# Fitting a helical minibinder to a MYND-type domain-containing protein

The surface this binder covers is built mostly from helices, with aliphatic and aromatic side chains lying among charged ones. It belongs to a MYND-type domain-containing protein from Thalassiosirophycidae, and the binder is a three-helix chain of 78 residues.

Target sequence: MSTDNHQCAACGAASASKRCVSCKSVWYCGRDCQVSDWKSHKAKCKAIAADIAQADSHEIHKKEFDKIRTKYGLSTPENAEKIANMLADTGANEGVSAPKFAEMFGMSTTEAVVFLEWIKVGIKFKEETLDTAKKAGFGK

Starting binder sequence: SIFERILELVSESFEKYFPKASSPEEYAEAYKNVLKEVLPFLYIEMAERPGKEVIELTNIARDKLQSLLLEQAEKKKQ

The two are predicted to dock like this:
């Protein structure tokens, strides 16, 4: 089905040509319709825009992580096993010292912080799973 | 698919370590051993993947583990 006809969120006209630049989720005939819809749209707009910004931030962070990973050979079987064991022992870096990590692999502390913070964002297991176990009575 | 493989890995790892556990210390050890099998897979598979996909894989694995923990807790209440 064609998506070239956009319905204006304010007035319902089928040929709205302007899109909200903040959230990119609604279309308007023009500025007047956009302004008139703002009270109704504001909360949704801000929430969607924040989600987009967070997703973009995560992708930028992943690219920097990948650069560091490649620069120091951290995908080789030996280094991947080392890192994975550290993560398992400390629950996705919650005990991993950035200075010690930097020393272990010969990177700057700044690079280690970037690397370990991506791990925390990307492989976040410990906190939520432990809460589930406690509620289920496993961890007392 | 990669999603099926992570689900299988979580399930297999859970059944390997959690049925043996009966004390809080043994549950903590079982949890750590499951992570020792799952985290290397995630770390290796994240190479050349978009961050969104890595987060999705992790969420699927975490949700599966949480589901298995809740199922075992319900069995023990009976």
């Amino acid at each position: 089905m064609s998506t070239d006809n956009h319905q204006c969120a304010a007035c319902g006209a089928a040929s709205a040509s302007k899109r909200c630049v903040s959230c990119k989720s609604v279309w308007y005939c023009g500025r007047d319709c956009q302004v008139s819809d703002w009270k109704s749209h504001k909360a949704k707009c801000k929430a969607i825009a924040a989600d987009i910004a967070q997703a973009d931030s995560h992708e930028i962070h992943k690219k920097e992580f990948d650069k560091i990973r490649t620069k120091y050979g951290l995908s080789t079987p030996e280094n991947a096993e080392k890192i994975a064991n550290m993560l398992a022992d400390t629950g996705a870096n919650e005990g991993v010292s950035a200075p010690k990590f930097a020393e272990m692999f010969g990177m700057s502390t700044t690079e280690a912080v970037v690397f370990l913070e991506w791990i925390k964002v990307g492989i976040k297991f410990k906190e939520e799973t432990l809460d589930t176990a406690k509620k289920a009575g496993f961890g007392k | 698919s990669i999603f099926e493989r992570i689900l299988e890995l979580v399930s297999e790892s859970f059944e390997k370590y959690f049925p043996k556990a009966s004390s809080p210390e043994e549950y903590a050890e079982a949890y750590k051993n499951v992570l020792k099998e799952v985290l290397p897979f995630l770390y290796i598979e994240m190479a050349e993947r978009p961050g969104k996909e890595v987060i999705e894989l992790t969420n699927i694995a975490r949700d599966k583990l949480q589901s298995l923990l809740l199922e075992q807790a319900e069995k023990k209440k009976q």

Nothing here is measured; every structure and every effect on binding is computed. Each round makes one or more swaps in the reference, meaning the best design so far. Swapped residues are always the binder's, and the partners they touch are the target's.

## 1. I44Y

I44, on binder helix 2, only grazes target R69 and A80. Swapping in I44Y is predicted to leave a weaker binder, so the reference stands. The tyrosine brushes R69 alone, while binder Y43 loses its packing against target L74 and binder T58 lets go of G122. The larger ring may unsettle the fit without adding a useful contact.

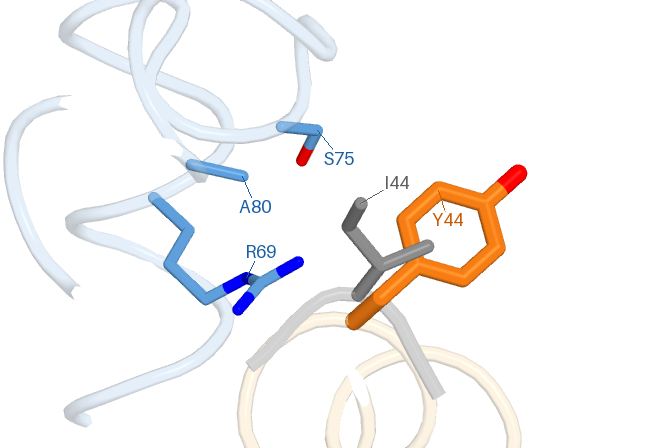
I44Y near target R69, S75 and A80, with the old side chain gray, the new one orange and target residues blue. Throughout, dashed lines are the polar contacts of just the one model drawn; a bond that most other predictions lack is treated as absent in the text.

## 2. K52R

K52, early in helix 3, hydrogen-bonds through its backbone to target E59. In mutant K52R, predicted binding is preserved, and the swap is not kept. Arginine retains that bond and adds a salt bridge to E59, while binder L42 leaves target F125. The gain and loss may cancel, or both may matter little.

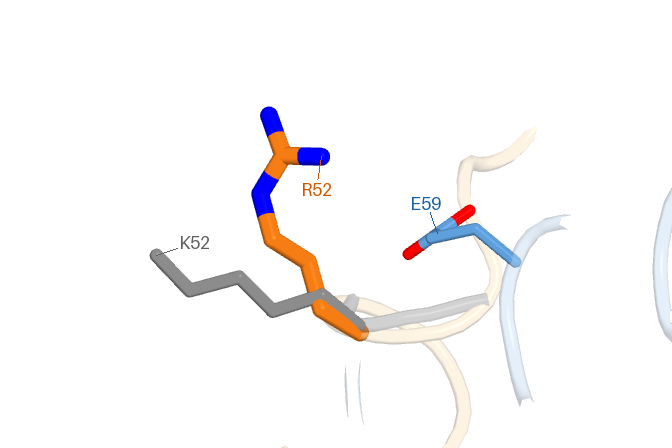
K52R beside target E59.

## 3. L35V/R62K

L35 on helix 2 and R62 on helix 3 both lie against target F125, and R62 also forms a salt bridge with E128. When you put L35V/R62K into the binder, predicted affinity holds, and the reference is unchanged. Valine touches F125 and A88, and lysine keeps both F125 and the bridge. These conservative swaps seem to preserve the relevant chemistry.

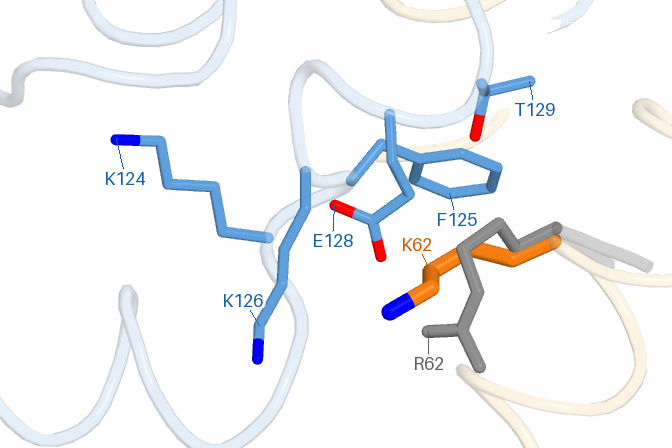
R62K among target K124, F125, K126, E128 and T129.

## 4. V54I/R62P

On helix 3, V54 rests against target W118, and R62 engages F125 and E128. Swapping in V54I/R62P is predicted to leave a far weaker binder, and the pair is dropped. The variant cannot be placed reliably on the target. Proline is the likelier cause, since it removes the charge and interrupts a helix's backbone hydrogen bonds, but neither swap is tested alone.

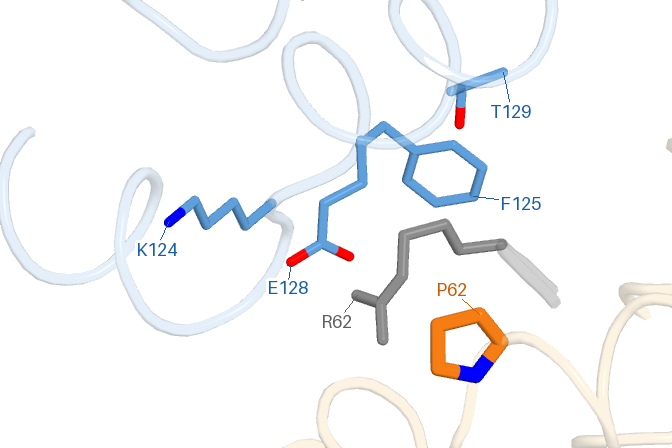
R62P laid onto the earlier design's pose, near target F125, E128 and T129.

## 5. G51K/T58D

G51 makes a backbone hydrogen bond to target E59. Further along helix 3, T58 bonds to the backbone of G122 and nestles against G122, I123 and F125. In mutant G51K/T58D, predicted binding is greatly diminished, so the reference stays. No dependable binding arrangement emerges. Burying aspartate in a nonpolar patch is plausibly costly, though the lysine may contribute.

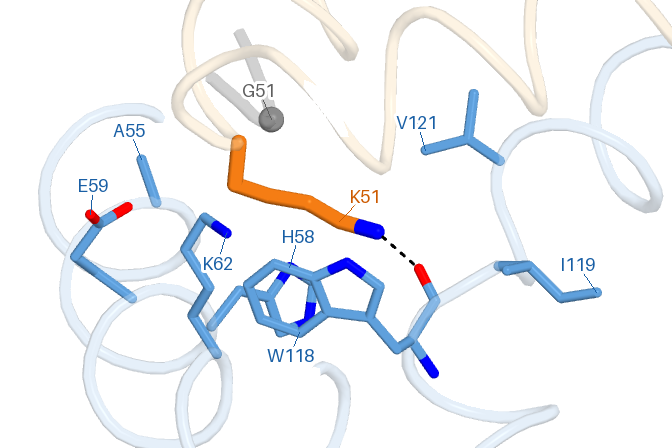
G51K near target A55, H58, E59, K62 and W118.

## 6. L69F

L69, late in helix 3, touches target T132 and F138. When you put L69F into the binder, computed affinity holds, and leucine stays. The ring keeps F138 and trades T132 for T129 and A133, while binder R62 and Q66 lose some contact with target E128. The site appears to accommodate extra bulk without rewarding it.

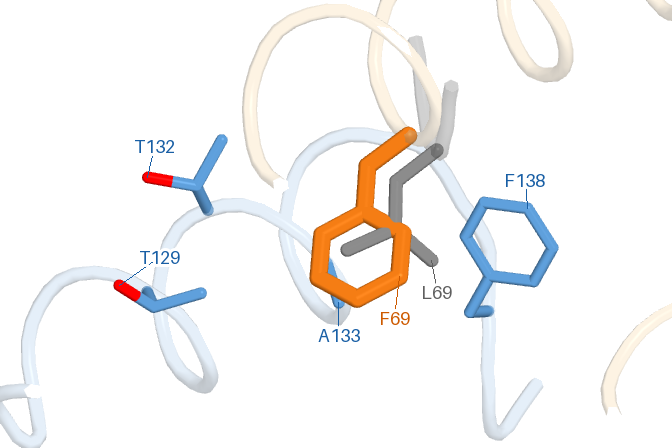
L69F with target T129, T132, A133 and F138.

## 7. K32E/L70I

K32 on helix 2 forms a salt bridge with target D89, and L70 on helix 3 touches T132. Swapping in K32E/L70I is predicted to leave an about equally good binder, and neither swap is kept. Glutamate hydrogen-bonds to T90 and isoleucine still meets T132. Binder K36 also loses its bridge to D89, which suggests that these charge pairs are dispensable or that the new bond compensates.

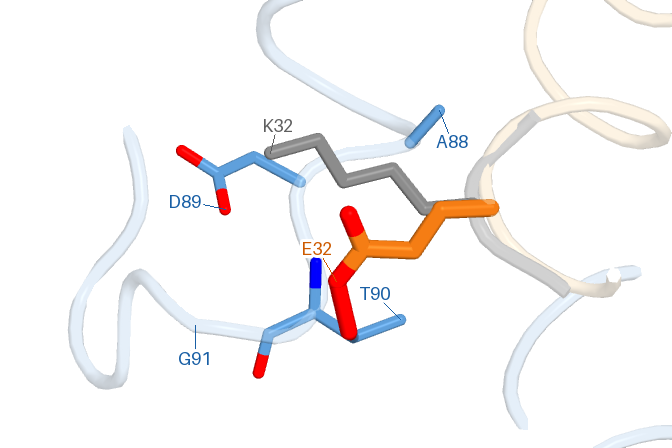
K32E beside target A88, D89, T90 and G91.

## 8. K32Y/L42Y

On helix 2, K32 pairs with target D89 and L42 leans on F125. In mutant K32Y/L42Y, predicted binding is sharply diminished, and the pair is discarded. The modelled complex is too uncertain to show contacts. Since position 32 has already accepted glutamate, crowding by tyrosine at 42 is a reasonable but unproven explanation.

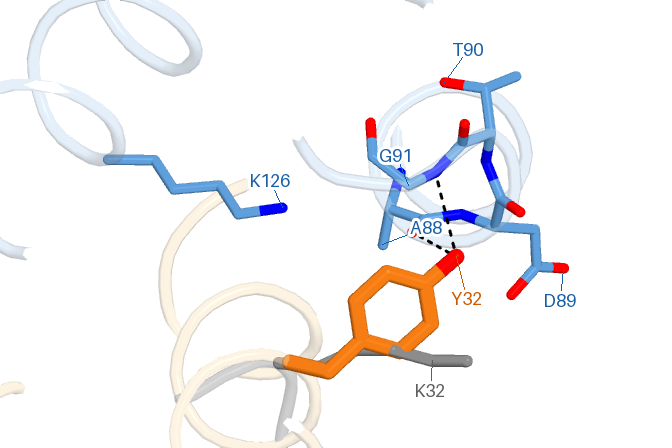
K32Y near target A88, D89, T90 and K126.

## 9. I44Q/L70F

I44 lies just within reach of target R69 and A80, and L70 meets T132. When you put I44Q/L70F into the binder, predicted affinity holds, and the reference remains. Both new residues keep the old partners, although binder R62 and Q66 release target E128. Position 44 seems to take a flexible glutamine more easily than a bulky tyrosine.

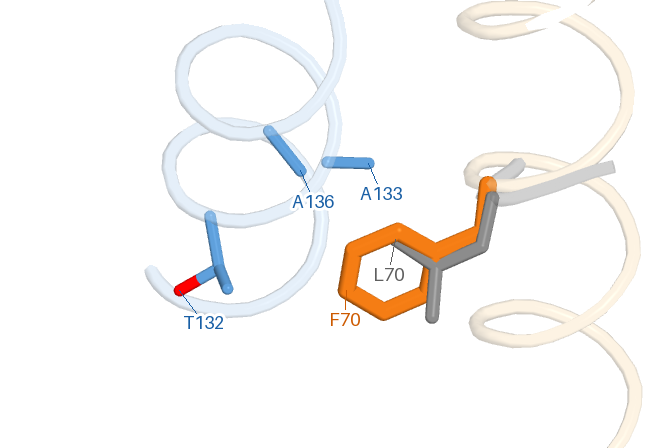
L70F with target T132, A133 and A136.

## 10. G51M

G51, at the start of helix 3, offers the target only its backbone bond to E59. Swapping in G51M is predicted to leave a far stronger binder, which becomes the reference. Methionine keeps the bond and settles against target A55 and H58. Helix 2 adjusts too: binder K36, L39 and P40 gain target N85, G122 and A80 respectively, while L42 leaves F125. The pliable nonpolar side chain probably covers surface that glycine leaves bare, and it may also steady the helix.

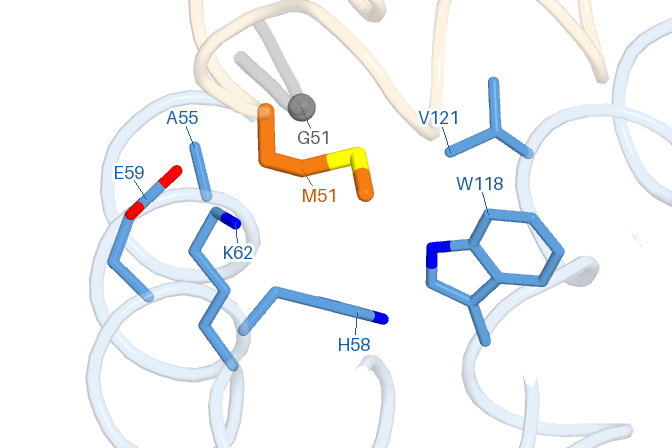
G51M among target A55, H58, E59, K62 and W118.

## 11. Y31R

In the new reference, Y31 on helix 2 lies across target T129, L130 and A133, hydrogen-bonding to T129 and to the backbone of K126 and L130. In mutant Y31R, predicted binding is greatly diminished, so tyrosine stays. Arginine still bonds to K126 and T129 but gives up L130 and A133. A charged, flexible chain appears to be a poor substitute for a ring on this partly nonpolar patch.

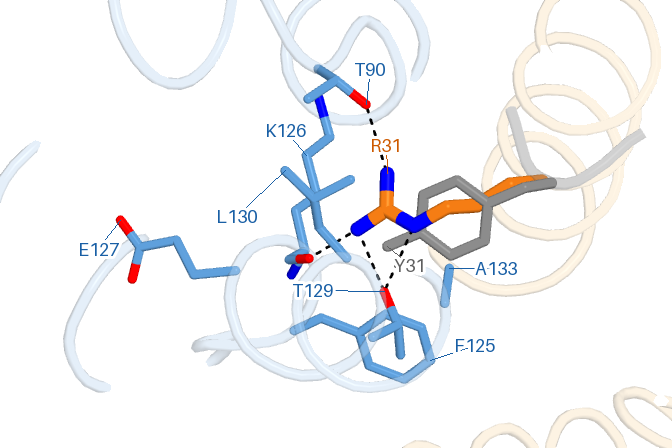
Y31R near target K126, T129, L130 and A133.

## 12. F18I

F18 reaches from helix 1 to F138, in a target loop. When you put F18I into the binder, modelled affinity holds, and the swap is set aside. Isoleucine makes no lasting target contact, and binder L69 and Q72 also lose F138, while binder Y43 gains a bond to the backbone of G122. These particular contacts with F138 may contribute little.

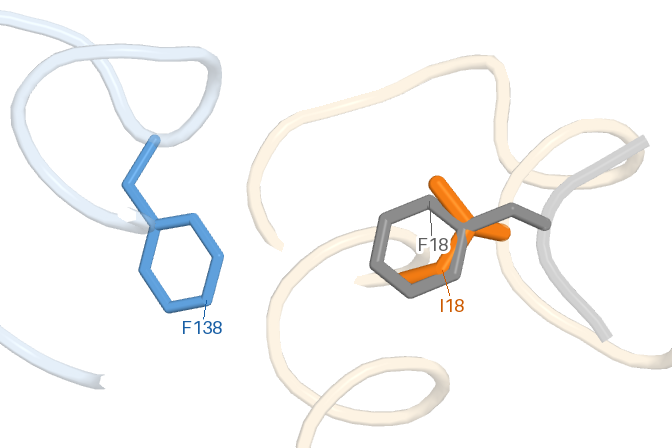
F18I beside target F138.

## 13. K36R/A47G

On helix 2, K36 touches target N85 and A88 and bridges to D89, while A47 sits against R69. Swapping in K36R/A47G is predicted to leave a stronger binder, and both swaps join G51M in the reference. Arginine keeps lysine's partners, glycine makes a backbone hydrogen bond to target S75, and binder Y43 gains contact with A80 and W118. Glycine may let the end of the helix approach the target loop, but the credit cannot be divided between the swaps.

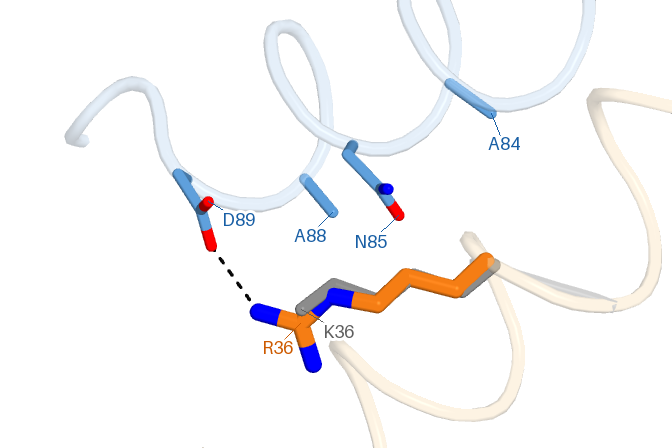
K36R with target A84, N85, A88 and D89.

## 14. L35S/M46H

Along helix 2, L35 fits among target A88, F125 and K126, and M46 covers W118 and V121. In mutant L35S/M46H, predicted binding is severely diminished, and the reference stands. The binder finds no trustworthy placement. Each swap makes a hydrophobic contact more polar, so either could be responsible.

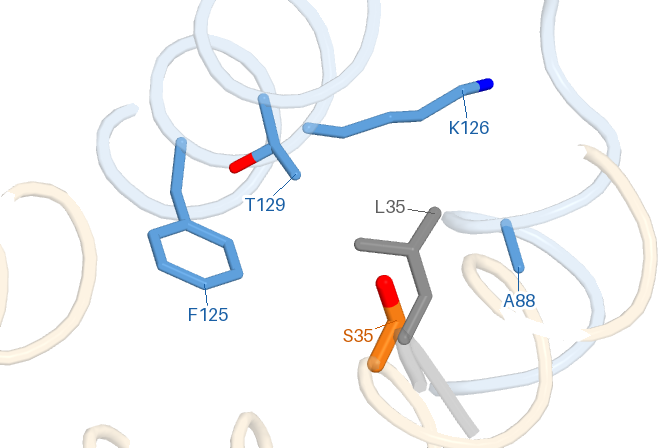
L35S near target A88, F125, K126 and T129.

## 15. V10T/Y31F

V10 on helix 1 has no persistent target partner, whereas Y31 both packs and hydrogen-bonds around target T129 and L130. When you put V10T/Y31F into the binder, predicted affinity falls, and neither swap is kept. Threonine stays out of the interface. Phenylalanine still touches T129 and L130 but loses A133 and the hydrogen bonds, and binder G47 releases target S75. The missing hydroxyl is the likely cause, though V10T could affect the binder's own fold.

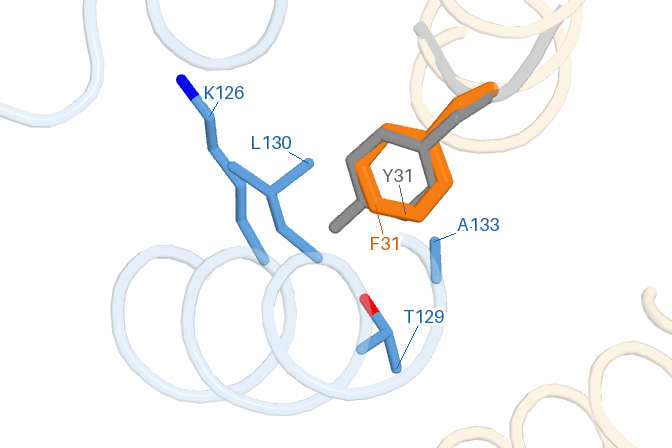
Y31F with target K126, T129, L130 and A133.

## 16. I44N/M51Q

I44 now rests on target P77 and A80, and M51 on A55 and H58. Swapping in I44N/M51Q is predicted to leave a far weaker binder, so the reference is retained. The binder shifts on the target, with asparagine merely skimming R69 and glutamine moving to W118. Both nonpolar contacts are gone, which probably explains the result, although their separate shares are unknown.

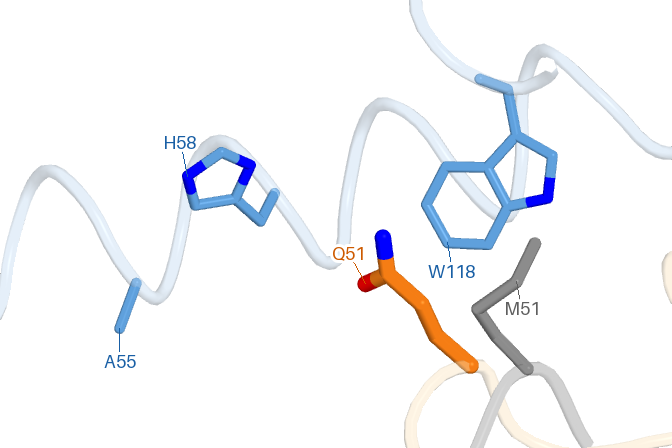
M51Q near target A55, H58 and W118.

## 17. M46H

M46, late in helix 2, lies against target W118 and V121. In mutant M46H, predicted binding is greatly diminished, and methionine stays. No reliable complex is modelled. This swap alone is thus enough to produce a loss like that of round 14, leaving the effect of L35S unknown. A rigid, polar imidazole presumably cannot mould to this hydrophobic patch as methionine does.

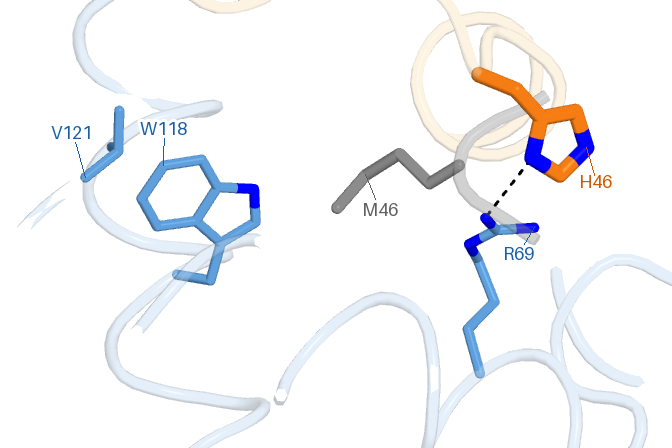
M46H with target R69, W118 and V121.

## 18. L65F/K76Q

On helix 3, L65 contacts target F125 and T129, and K76 touches F138. When you put L65F/K76Q into the binder, expected affinity holds, and the reference is unchanged. Both replacements keep the same partners, suggesting that position 65 has room for a larger hydrophobe and that position 76 needs no charge.

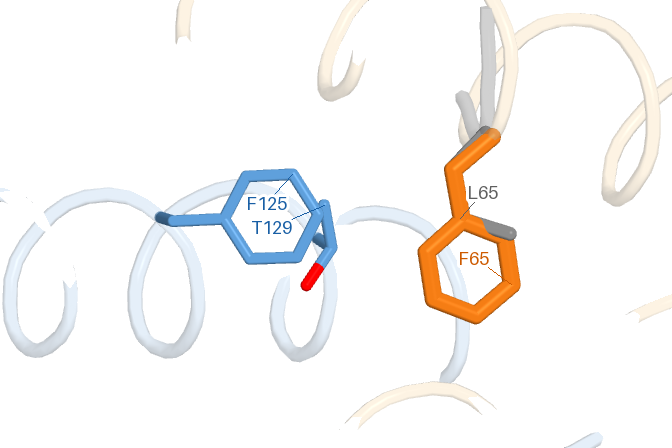
L65F beside target F125 and T129.

## 19. N59V/L65R

N59 on helix 3 hydrogen-bonds to target D51, while L65 sits against F125 and T129. Swapping in N59V/L65R is predicted to leave a far weaker binder, and the pair is dropped. Its position on the target is too uncertain to read. Arginine probably brings charge into a site that suits leucine or phenylalanine, but valine also lacks asparagine's hydrogen-bonding amide.

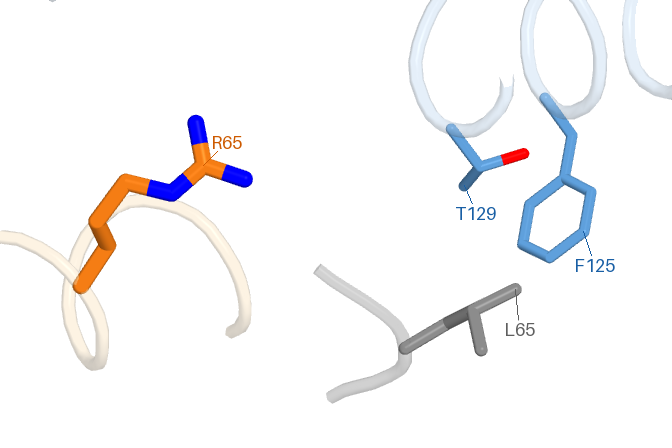
L65R laid onto the earlier design's pose, beside target F125 and T129.

## The resulting design and the target's preferences

The best design overall is the reference from round 13, carrying K36R/A47G/G51M. It is predicted to bind far better than the start, and its interface is modelled with confidence.

Final binder sequence: SIFERILELVSESFEKYFPKASSPEEYAEAYKNVLREVLPFLYIEMGERPMKEVIELTNIARDKLQSLLLEQAEKKKQ

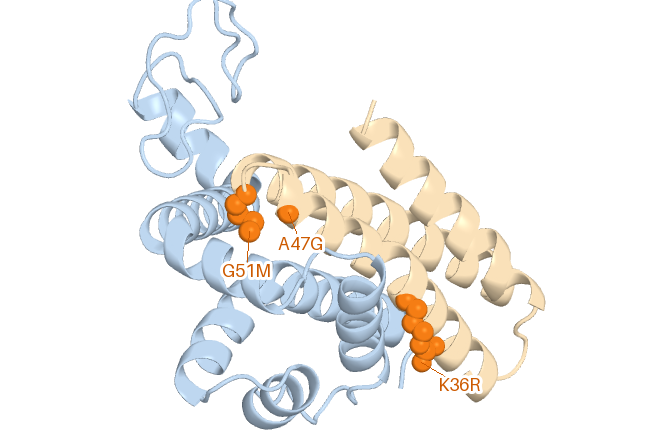
The whole final complex, with the target pale blue, the binder pale orange and side chains that differ from the start as orange spheres.

The predictions favor a broad nonpolar face on binder helices 2 and 3. The clearest evidence comes from single swaps, which support methionine at 51 against target A55 and H58, methionine at 46 against W118 and V121, and tyrosine at 31 against T129 and L130, where the hydroxyl probably matters as well as the ring. Binder L35, L39, T58 and L65 gather around target F125, and valine at 35 or phenylalanine at 65 appears acceptable. Binder Y43 also makes extensive contact, though it is never swapped. Arginine at 36 and glycine at 47 are favored as a pair, and isoleucine remains a sound choice at 44.

Binder positions 18, 52, 69, 70 and 76 tolerate the swaps tried, and individual salt bridges come and go with little predicted effect. The predictions argue against histidine at 46, arginine at 31 and tyrosine at 44. With less certainty, because the evidence comes from paired swaps, they also disfavor charge at 58 or 65, polar side chains at 51, tyrosine at 42 and proline within helix 3.